Substitutions in an antibody Fv designed against the copper chaperone CopZ

The target is CopZ from Planococcaceae, a small protein of a family that carries copper within bacterial cells. The site spans the edge of its β-sheet, an adjoining helix and the N-terminus. All structures and effects described here are computed by a predictive model, and no binding has been measured.

Target: MIQPIKLHVEGMTCGHCVKAVHDRVKAFDAVDEVDVHLETGEVDIEFDPEAVEIREIIAAIEDEGYKVKTF

Starting Fv: VH: QVQLVQSGAEVKKPGASVKVSCKASGYTFIGNPMHWVRQAPGQGLEWIGKIDTGDDETHFNQKFEDRATLTVDRSTSTVYMELSSLRSEDTAVYYCAKEMNFSLAYWGQGTTVTVSS VL: DIQMTQSPSSLSASVGDRVTITCRTSGNVNNLLAWYQQKPGKAPKLLIYNANNLADAVPSRFSGSGSGTDYTLTISSLQPEDFATYYCQHKYRRLFTFGGGTKVEIK

Folding the sequences together gives this model.
Amino acid sequence: MIQPIKLHVEGMTCGHCVKAVHDRVKAFDAVDEVDVHLETGEVDIEFDPEAVEIREIIAAIEDEGYKVKTF
Amino acid sequence: QVQLVQSGAEVKKPGASVKVSCKASGYTFIGNPMHWVRQAPGQGLEWIGKIDTGDDETHFNQKFEDRATLTVDRSTSTVYMELSSLRSEDTAVYYCAKEMNFSLAYWGQGTTVTVSS
Amino acid sequence: DIQMTQSPSSLSASVGDRVTITCRTSGNVNNLLAWYQQKPGKAPKLLIYNANNLADAVPSRFSGSGSGTDYTLTISSLQPEDFATYYCQHKYRRLFTFGGGTKVEIK
């Protein structure tokens, strides 16, 4: 039920950016954990895909002004 | 280089409290979970709990929930673990560890806590 | 609450042997399972994360396998530096649990 995913997020350049992404993603009730790695641009997320679609989380990150790499 | 440097060894009496620090460097501290794990002499690893350094949210092994407190000082990139109402069975090496890829990739050097009458 | 059984608790082996260690969980941990090596007086070292991914700088003789409730650490050809205690650890709903450990001793 709870499922891990790794996203690559471009445009994070400082600790404030990390906190903005962390807080926005963690605001989803369906997200159990988020871990933002500024150094690689990776964002590790545990979430319930029956309660939220990953595209909603991606949209929220992009609303903060960052781009989620789709390949 | 990721480094986790812990405070020095402690000797305590039963009933006292201990506070161990873990100073992080070499990575972006905010938003990365920090864990605490202990190991009694001759025993296995025991997970105590973790704190999200972005919002202070904590989760604990039920065994420790009533006695353990985790706090963060973001200005110094330091996490503290406090364990109260100490008993002799709390004698152990206490480690902090940084989560990465949903596992504990980086570990502090350990802090020996001895509880004896 | 997810229970975990690591087996065996100890084993004796010779240099060059193939060694397998198992962890069994009472429920599906969705491959959020890690393996650690610990030598006396040292902090544990991560070997495998997410069931089968080799951590940085870990020799390729170490491998992880399994899914669901059954997981295995394999050392394909035991080396002298591999005599240590090994732990599995799973993550479930924000909580971490370690296995009881497996001591690998020289025969």

Binder residues carry the prefix HC (heavy chain) or LC (light chain), and residues without a prefix belong to CopZ. Numbering is sequential along each chain and follows no antibody scheme. Each round is built on and compared with the baseline, the best design up to that point, which is initially the starting Fv.

Round 1. HC D55S, HC K98S and HC E99D are together predicted to be deleterious. In the baseline, HC D55 in CDR-H2 lies against H22 and K26 of the helix and forms a salt bridge with K26. In CDR-H3, HC K98 grazes H37, and HC E99 sits near the like-charged E33. The variant cannot be placed reliably, so its contacts are unknown. Serine cannot pair with K26 as an acid does, and aspartate keeps the negative charge at HC 99, but the individual effects cannot be separated.

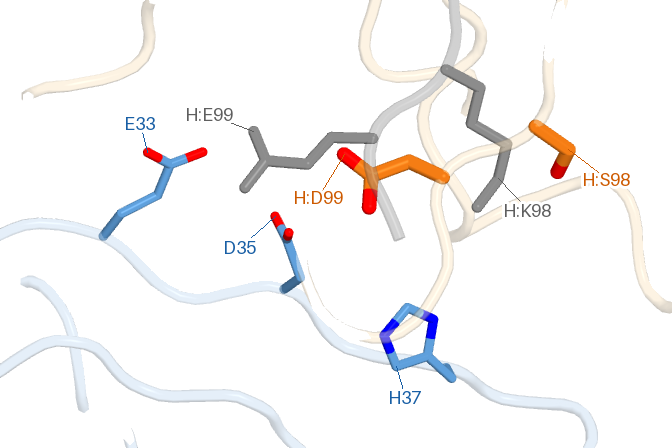
HC E99D and HC K98S are shown with E33, D35 and H37, with old side chains in gray, new ones in orange and target residues in blue. Each close-up shows one of several predicted models, with close polar atoms joined by dashes; only those that persist from model to model count as bonds in the text.

Round 2. HC T28A with HC E99Q is predicted to be strongly beneficial. Alanine in CDR-H1 gives up threonine's contact with V18 and its side-chain hydrogen bond to E39, while keeping the L38 contact and the backbone bond to E39. HC Q99 hydrogen bonds to E33, where glutamate presented a like charge. Nearby, HC G31 gains a backbone-to-backbone bond with V36, while LC K91 no longer packs against E46. Exchanging repulsion for a hydrogen bond is the likeliest source of the gain, although it is not tested alone. Both substitutions enter the baseline.

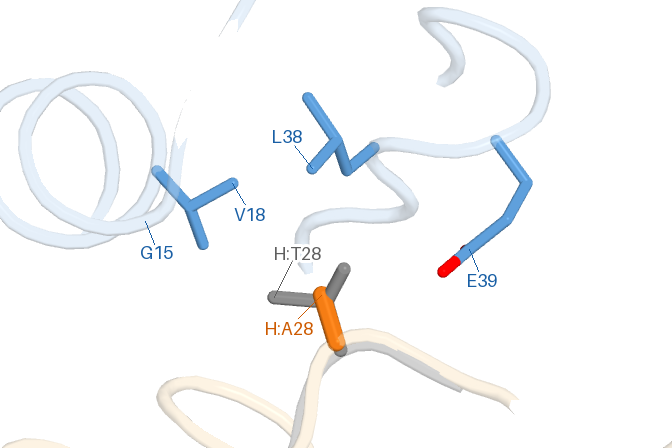
HC T28A is shown with G15, V18, L38 and E39.

Round 3. For HC D52I with LC L32F, the predicted effect is very harmful, and no dependable pose emerges. HC D52 normally rests on H22, hydrogen bonds to it and forms a salt bridge with K26, and isoleucine can supply neither polar interaction. LC L32 in CDR-L1 lies against P4, where phenylalanine may be too bulky. Either change could be responsible.

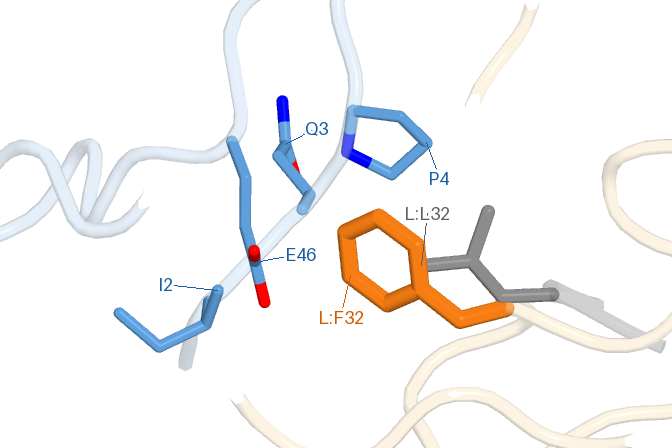
LC L32F is shown with I2, Q3, P4 and E46.

Round 4. The pair LC N30F and LC K91H is predicted to be harmful. LC F30 still touches M1 but lacks asparagine's hydrogen bond to the I2 backbone. In CDR-L3, the salt bridges from LC K91 to E33 and E46 give way to a histidine hydrogen bond with E46. LC Y92 gains contact with I2, and HC G31 loses its bond to V36. A shorter, mostly uncharged histidine probably suits this acidic patch less well than lysine.

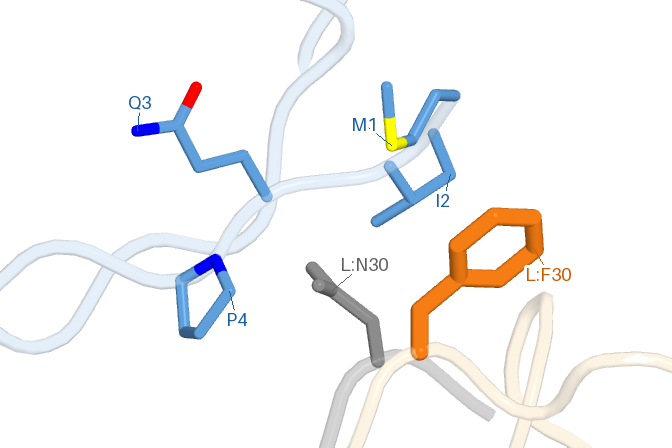
LC N30F is shown with M1, I2, Q3 and P4.

Round 5. Combining HC Y27Q, HC F102Y and LC R93K is predicted to be highly deleterious. In the baseline, HC Y27 only brushes E39, HC F102 lies across P4, D44, I45 and E46 on the sheet, and LC R93 contacts I2 and pairs with D32. The added tyrosine hydroxyl may be hard to accommodate, but without a trustworthy model of the complex the cause remains open.

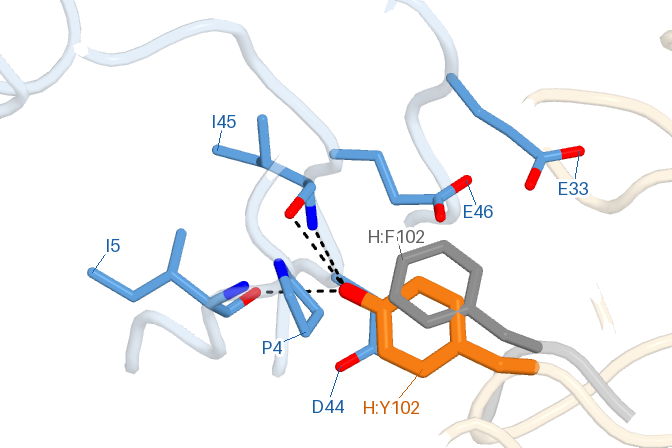
HC F102Y is shown with P4, I5, E33, D44, I45 and E46.

Round 6. HC D55N and LC K91S are jointly predicted to be very harmful, and leave the binding orientation uncertain. Each removes a charge that is paired in the baseline, HC D55 with K26 and LC K91 with E33 and E46. Losing charge complementarity on both the helix and the sheet is a plausible explanation.

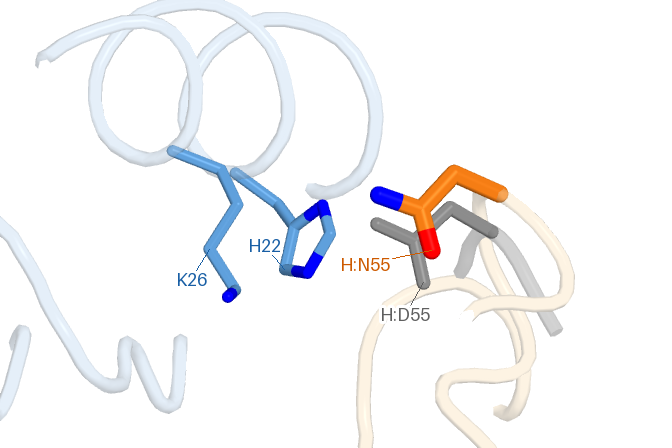
HC D55N is shown with H22 and K26.

Round 7. With HC D52S and LC R93K, a strongly deleterious effect is predicted. HC S52 keeps none of aspartate's interactions with H22 and K26. LC K93 retains a positive charge but loses the I2 contact and only skims D32. Other contacts also lapse: HC G31 with V36, HC G54 with K19, and HC D55 with H22. LC L32 gains contact with E46. The pattern suggests that CDR-H2 loosens from the helix, though the light-chain change may contribute.

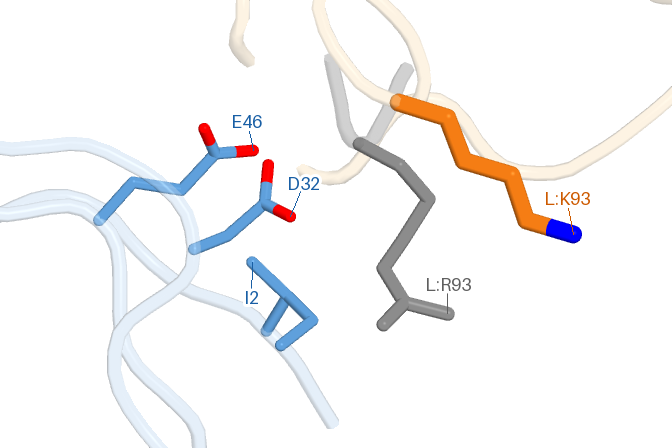
LC R93K is shown with I2, D32 and E46.

Round 8. HC D55E together with LC R93Y is predicted to be severely harmful, with no reliable placement on CopZ. Glutamate preserves the charge of HC D55, but its extra length may fit poorly against H22 and K26. Tyrosine cannot reproduce the salt bridge from LC R93 to D32. The result does not show which matters more.

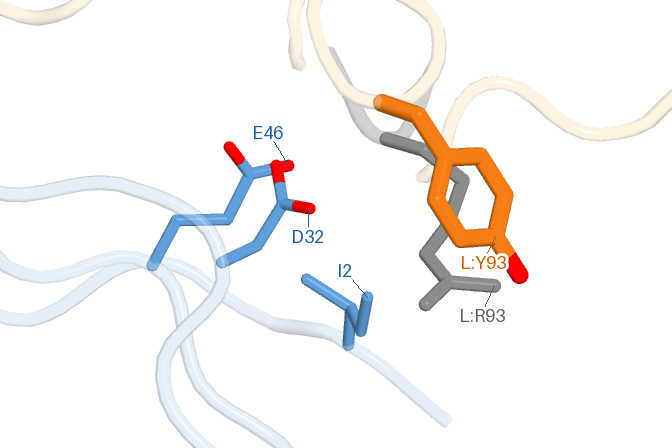
LC R93Y is shown with I2, D32 and E46.

Round 9. Introducing HC N32P and HC N101R is predicted to be deleterious. HC N32 hydrogen bonds to D35 and the V36 backbone, whereas proline, which has no donor group, makes only marginal contact with them. HC R101 finds a salt bridge with E42 but puts a positive charge beside K6, the asparagine's hydrogen-bond partner. HC G31 also loses its bond to V36, and packing is lost between HC P33 and D35 and between HC D52 and H22. The new salt bridge apparently cannot offset these costs.

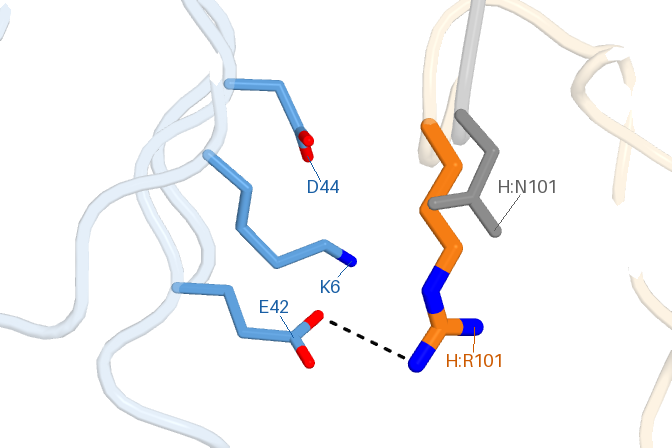
HC N101R is shown with K6, E42 and D44.

Round 10. The prediction for HC D55R with LC N30K is strongly deleterious, and the pose is unresolved. Arginine reverses the charge facing K26, so repulsion is likely where there was a salt bridge. Lysine replaces the short amide that touches M1 and bonds to the I2 backbone, and may add to the damage.

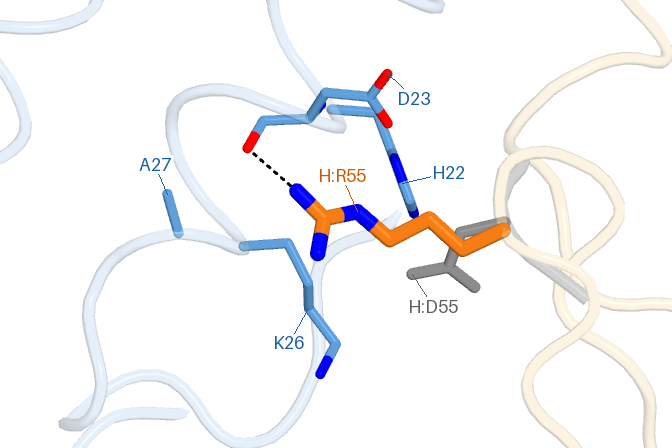
HC D55R is shown with H22, D23, K26 and A27.

Round 11. HC D55N, paired here with HC N101I, is predicted to be very harmful. Again no credible complex is obtained. The first substitution neutralizes a partner of K26, and the second removes the amide that bonds to K6. Every HC D55 variant so far fares poorly, which suggests a preference for aspartate, although each carries other substitutions.

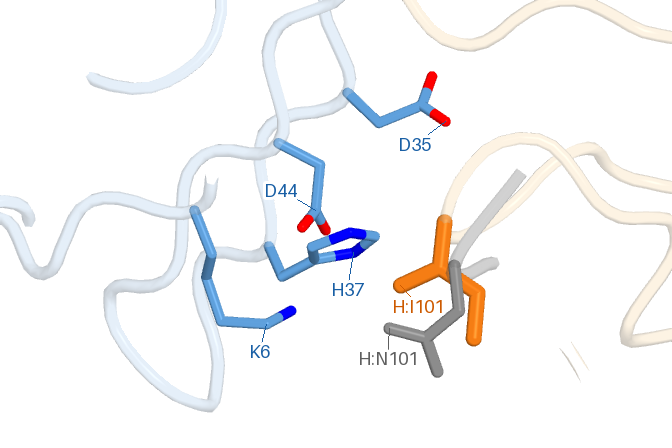
HC N101I is shown with K6, D35, H37 and D44.

Round 12. HC Y27V and HC F102L are predicted to be harmful in combination. Valine loses tyrosine's slight contact with E39. HC L102 stays on D44 and E46 but leaves P4 and I45 for E33 and D35, bonding to D35 through its backbone. HC Q99 gains contacts with D35, and LC L32 with E46. Meanwhile, HC A28 loses its bond to E39, HC P33 its packing on D35, and HC D52 its packing on H22. The aromatic ring may cover the nonpolar part of the sheet better than leucine does.

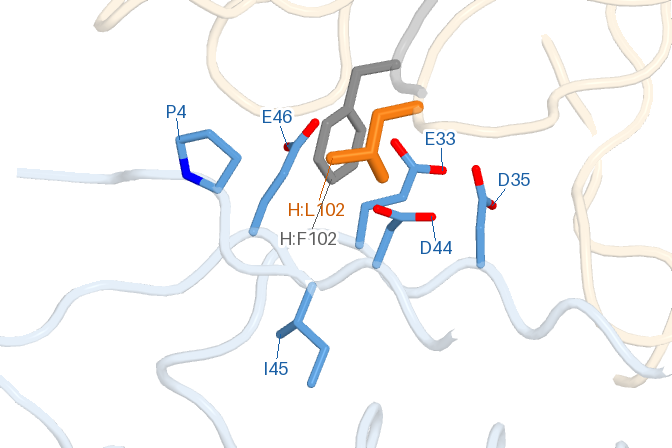
HC F102L is shown with P4, E33, D35, D44, I45 and E46.

Round 13. HC A28T, LC N52D and LC F96M are together predicted to be beneficial. The restored threonine regains the V18 contact and the side-chain bond to E39. Neither light-chain position contacts CopZ consistently, before or after, so contacts cannot explain any effect they have. Threonine offers the simplest explanation, which would also point to HC E99Q as the source of the gain in round 2. All three substitutions are carried forward.

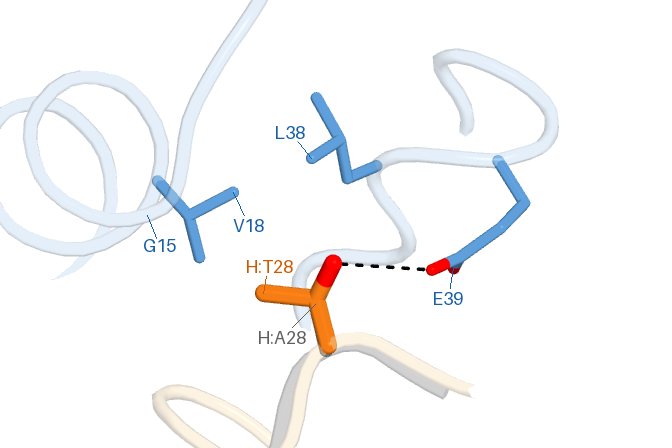
HC A28T is shown with G15, V18, L38 and E39.

Round 14. HC P33L alone is predicted to be strongly beneficial. Proline at this CDR-H1 position packs against D35, while leucine reaches both D35 and E33. HC K98 gains a hydrogen bond to H37, although HC T28 loses contact with V18 and HC N32 loses its bond to D35. The longer side chain probably fills space over the edge strand, and removing proline may let the loop settle differently. The substitution joins the baseline.

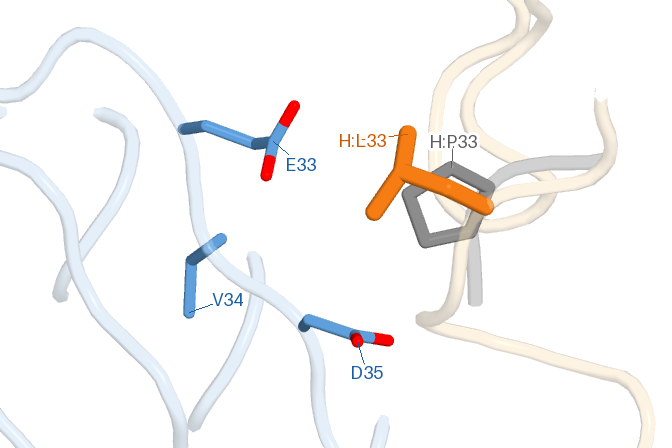
HC P33L is shown with E33, V34 and D35.

Round 15. LC R93L is predicted to be neutral. Leucine keeps the contact with I2 and gives up the salt bridge to D32. LC N28 and LC N30 lose contact with M1, and LC R94 loses its bond to the D32 backbone. The charge at LC 93 therefore seems dispensable here, perhaps because LC R94 also pairs with D32, and its loss may not explain round 8. The baseline keeps arginine.

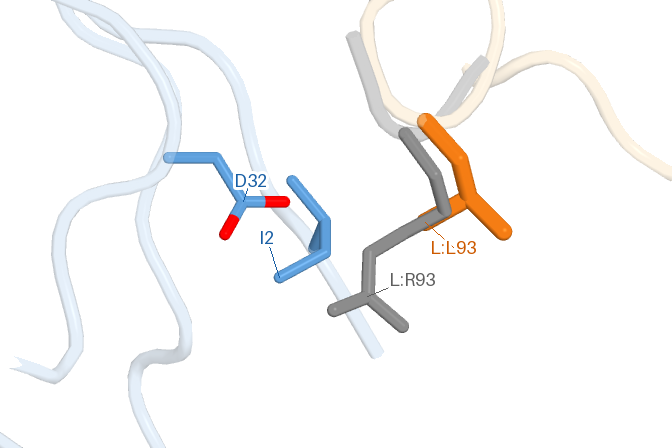
LC R93L is shown with I2 and D32.

The best design overall is that of round 14, which differs from the start by HC P33L, HC E99Q, LC N52D and LC F96M. It is predicted to be far better than the starting Fv, and its interface is modelled with confidence.

Final Fv: VH: QVQLVQSGAEVKKPGASVKVSCKASGYTFIGNLMHWVRQAPGQGLEWIGKIDTGDDETHFNQKFEDRATLTVDRSTSTVYMELSSLRSEDTAVYYCAKQMNFSLAYWGQGTTVTVSS VL: DIQMTQSPSSLSASVGDRVTITCRTSGNVNNLLAWYQQKPGKAPKLLIYNADNLADAVPSRFSGSGSGTDYTLTISSLQPEDFATYYCQHKYRRLMTFGGGTKVEIK

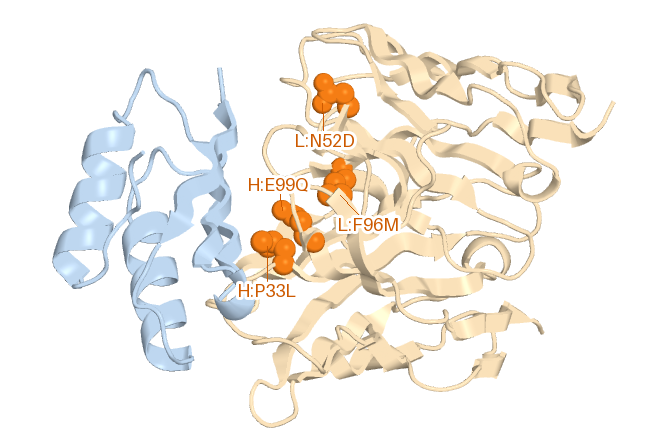
The final complex is shown with CopZ in pale blue, the Fv in pale orange and side chains that differ from the start as orange spheres.

Over the acidic sheet of CopZ, the predictions favor leucine at HC 33 against E33 and D35, the only gain traced to a single substitution. The remaining preferences rest largely on combined changes. Near E33 they favor a neutral amide at HC 99 and lysine at LC 91, which also reaches E46, with phenylalanine at HC 102 covering P4 and I45. On the helix, H22 and K26 appear best served by aspartates at HC 52 and HC 55. Small polar side chains suit the other hydrogen-bonding positions: threonine at HC 28 for E39, and asparagine at HC 32 for the V36 backbone, HC 101 for K6 and LC 30 for the I2 backbone. LC 93 accepts either arginine or leucine against I2. The predictions argue against an acid at HC 99, positive charges facing K6 or K26, proline at HC 32 or HC 33, and replacing either CDR-H2 aspartate that pairs with K26.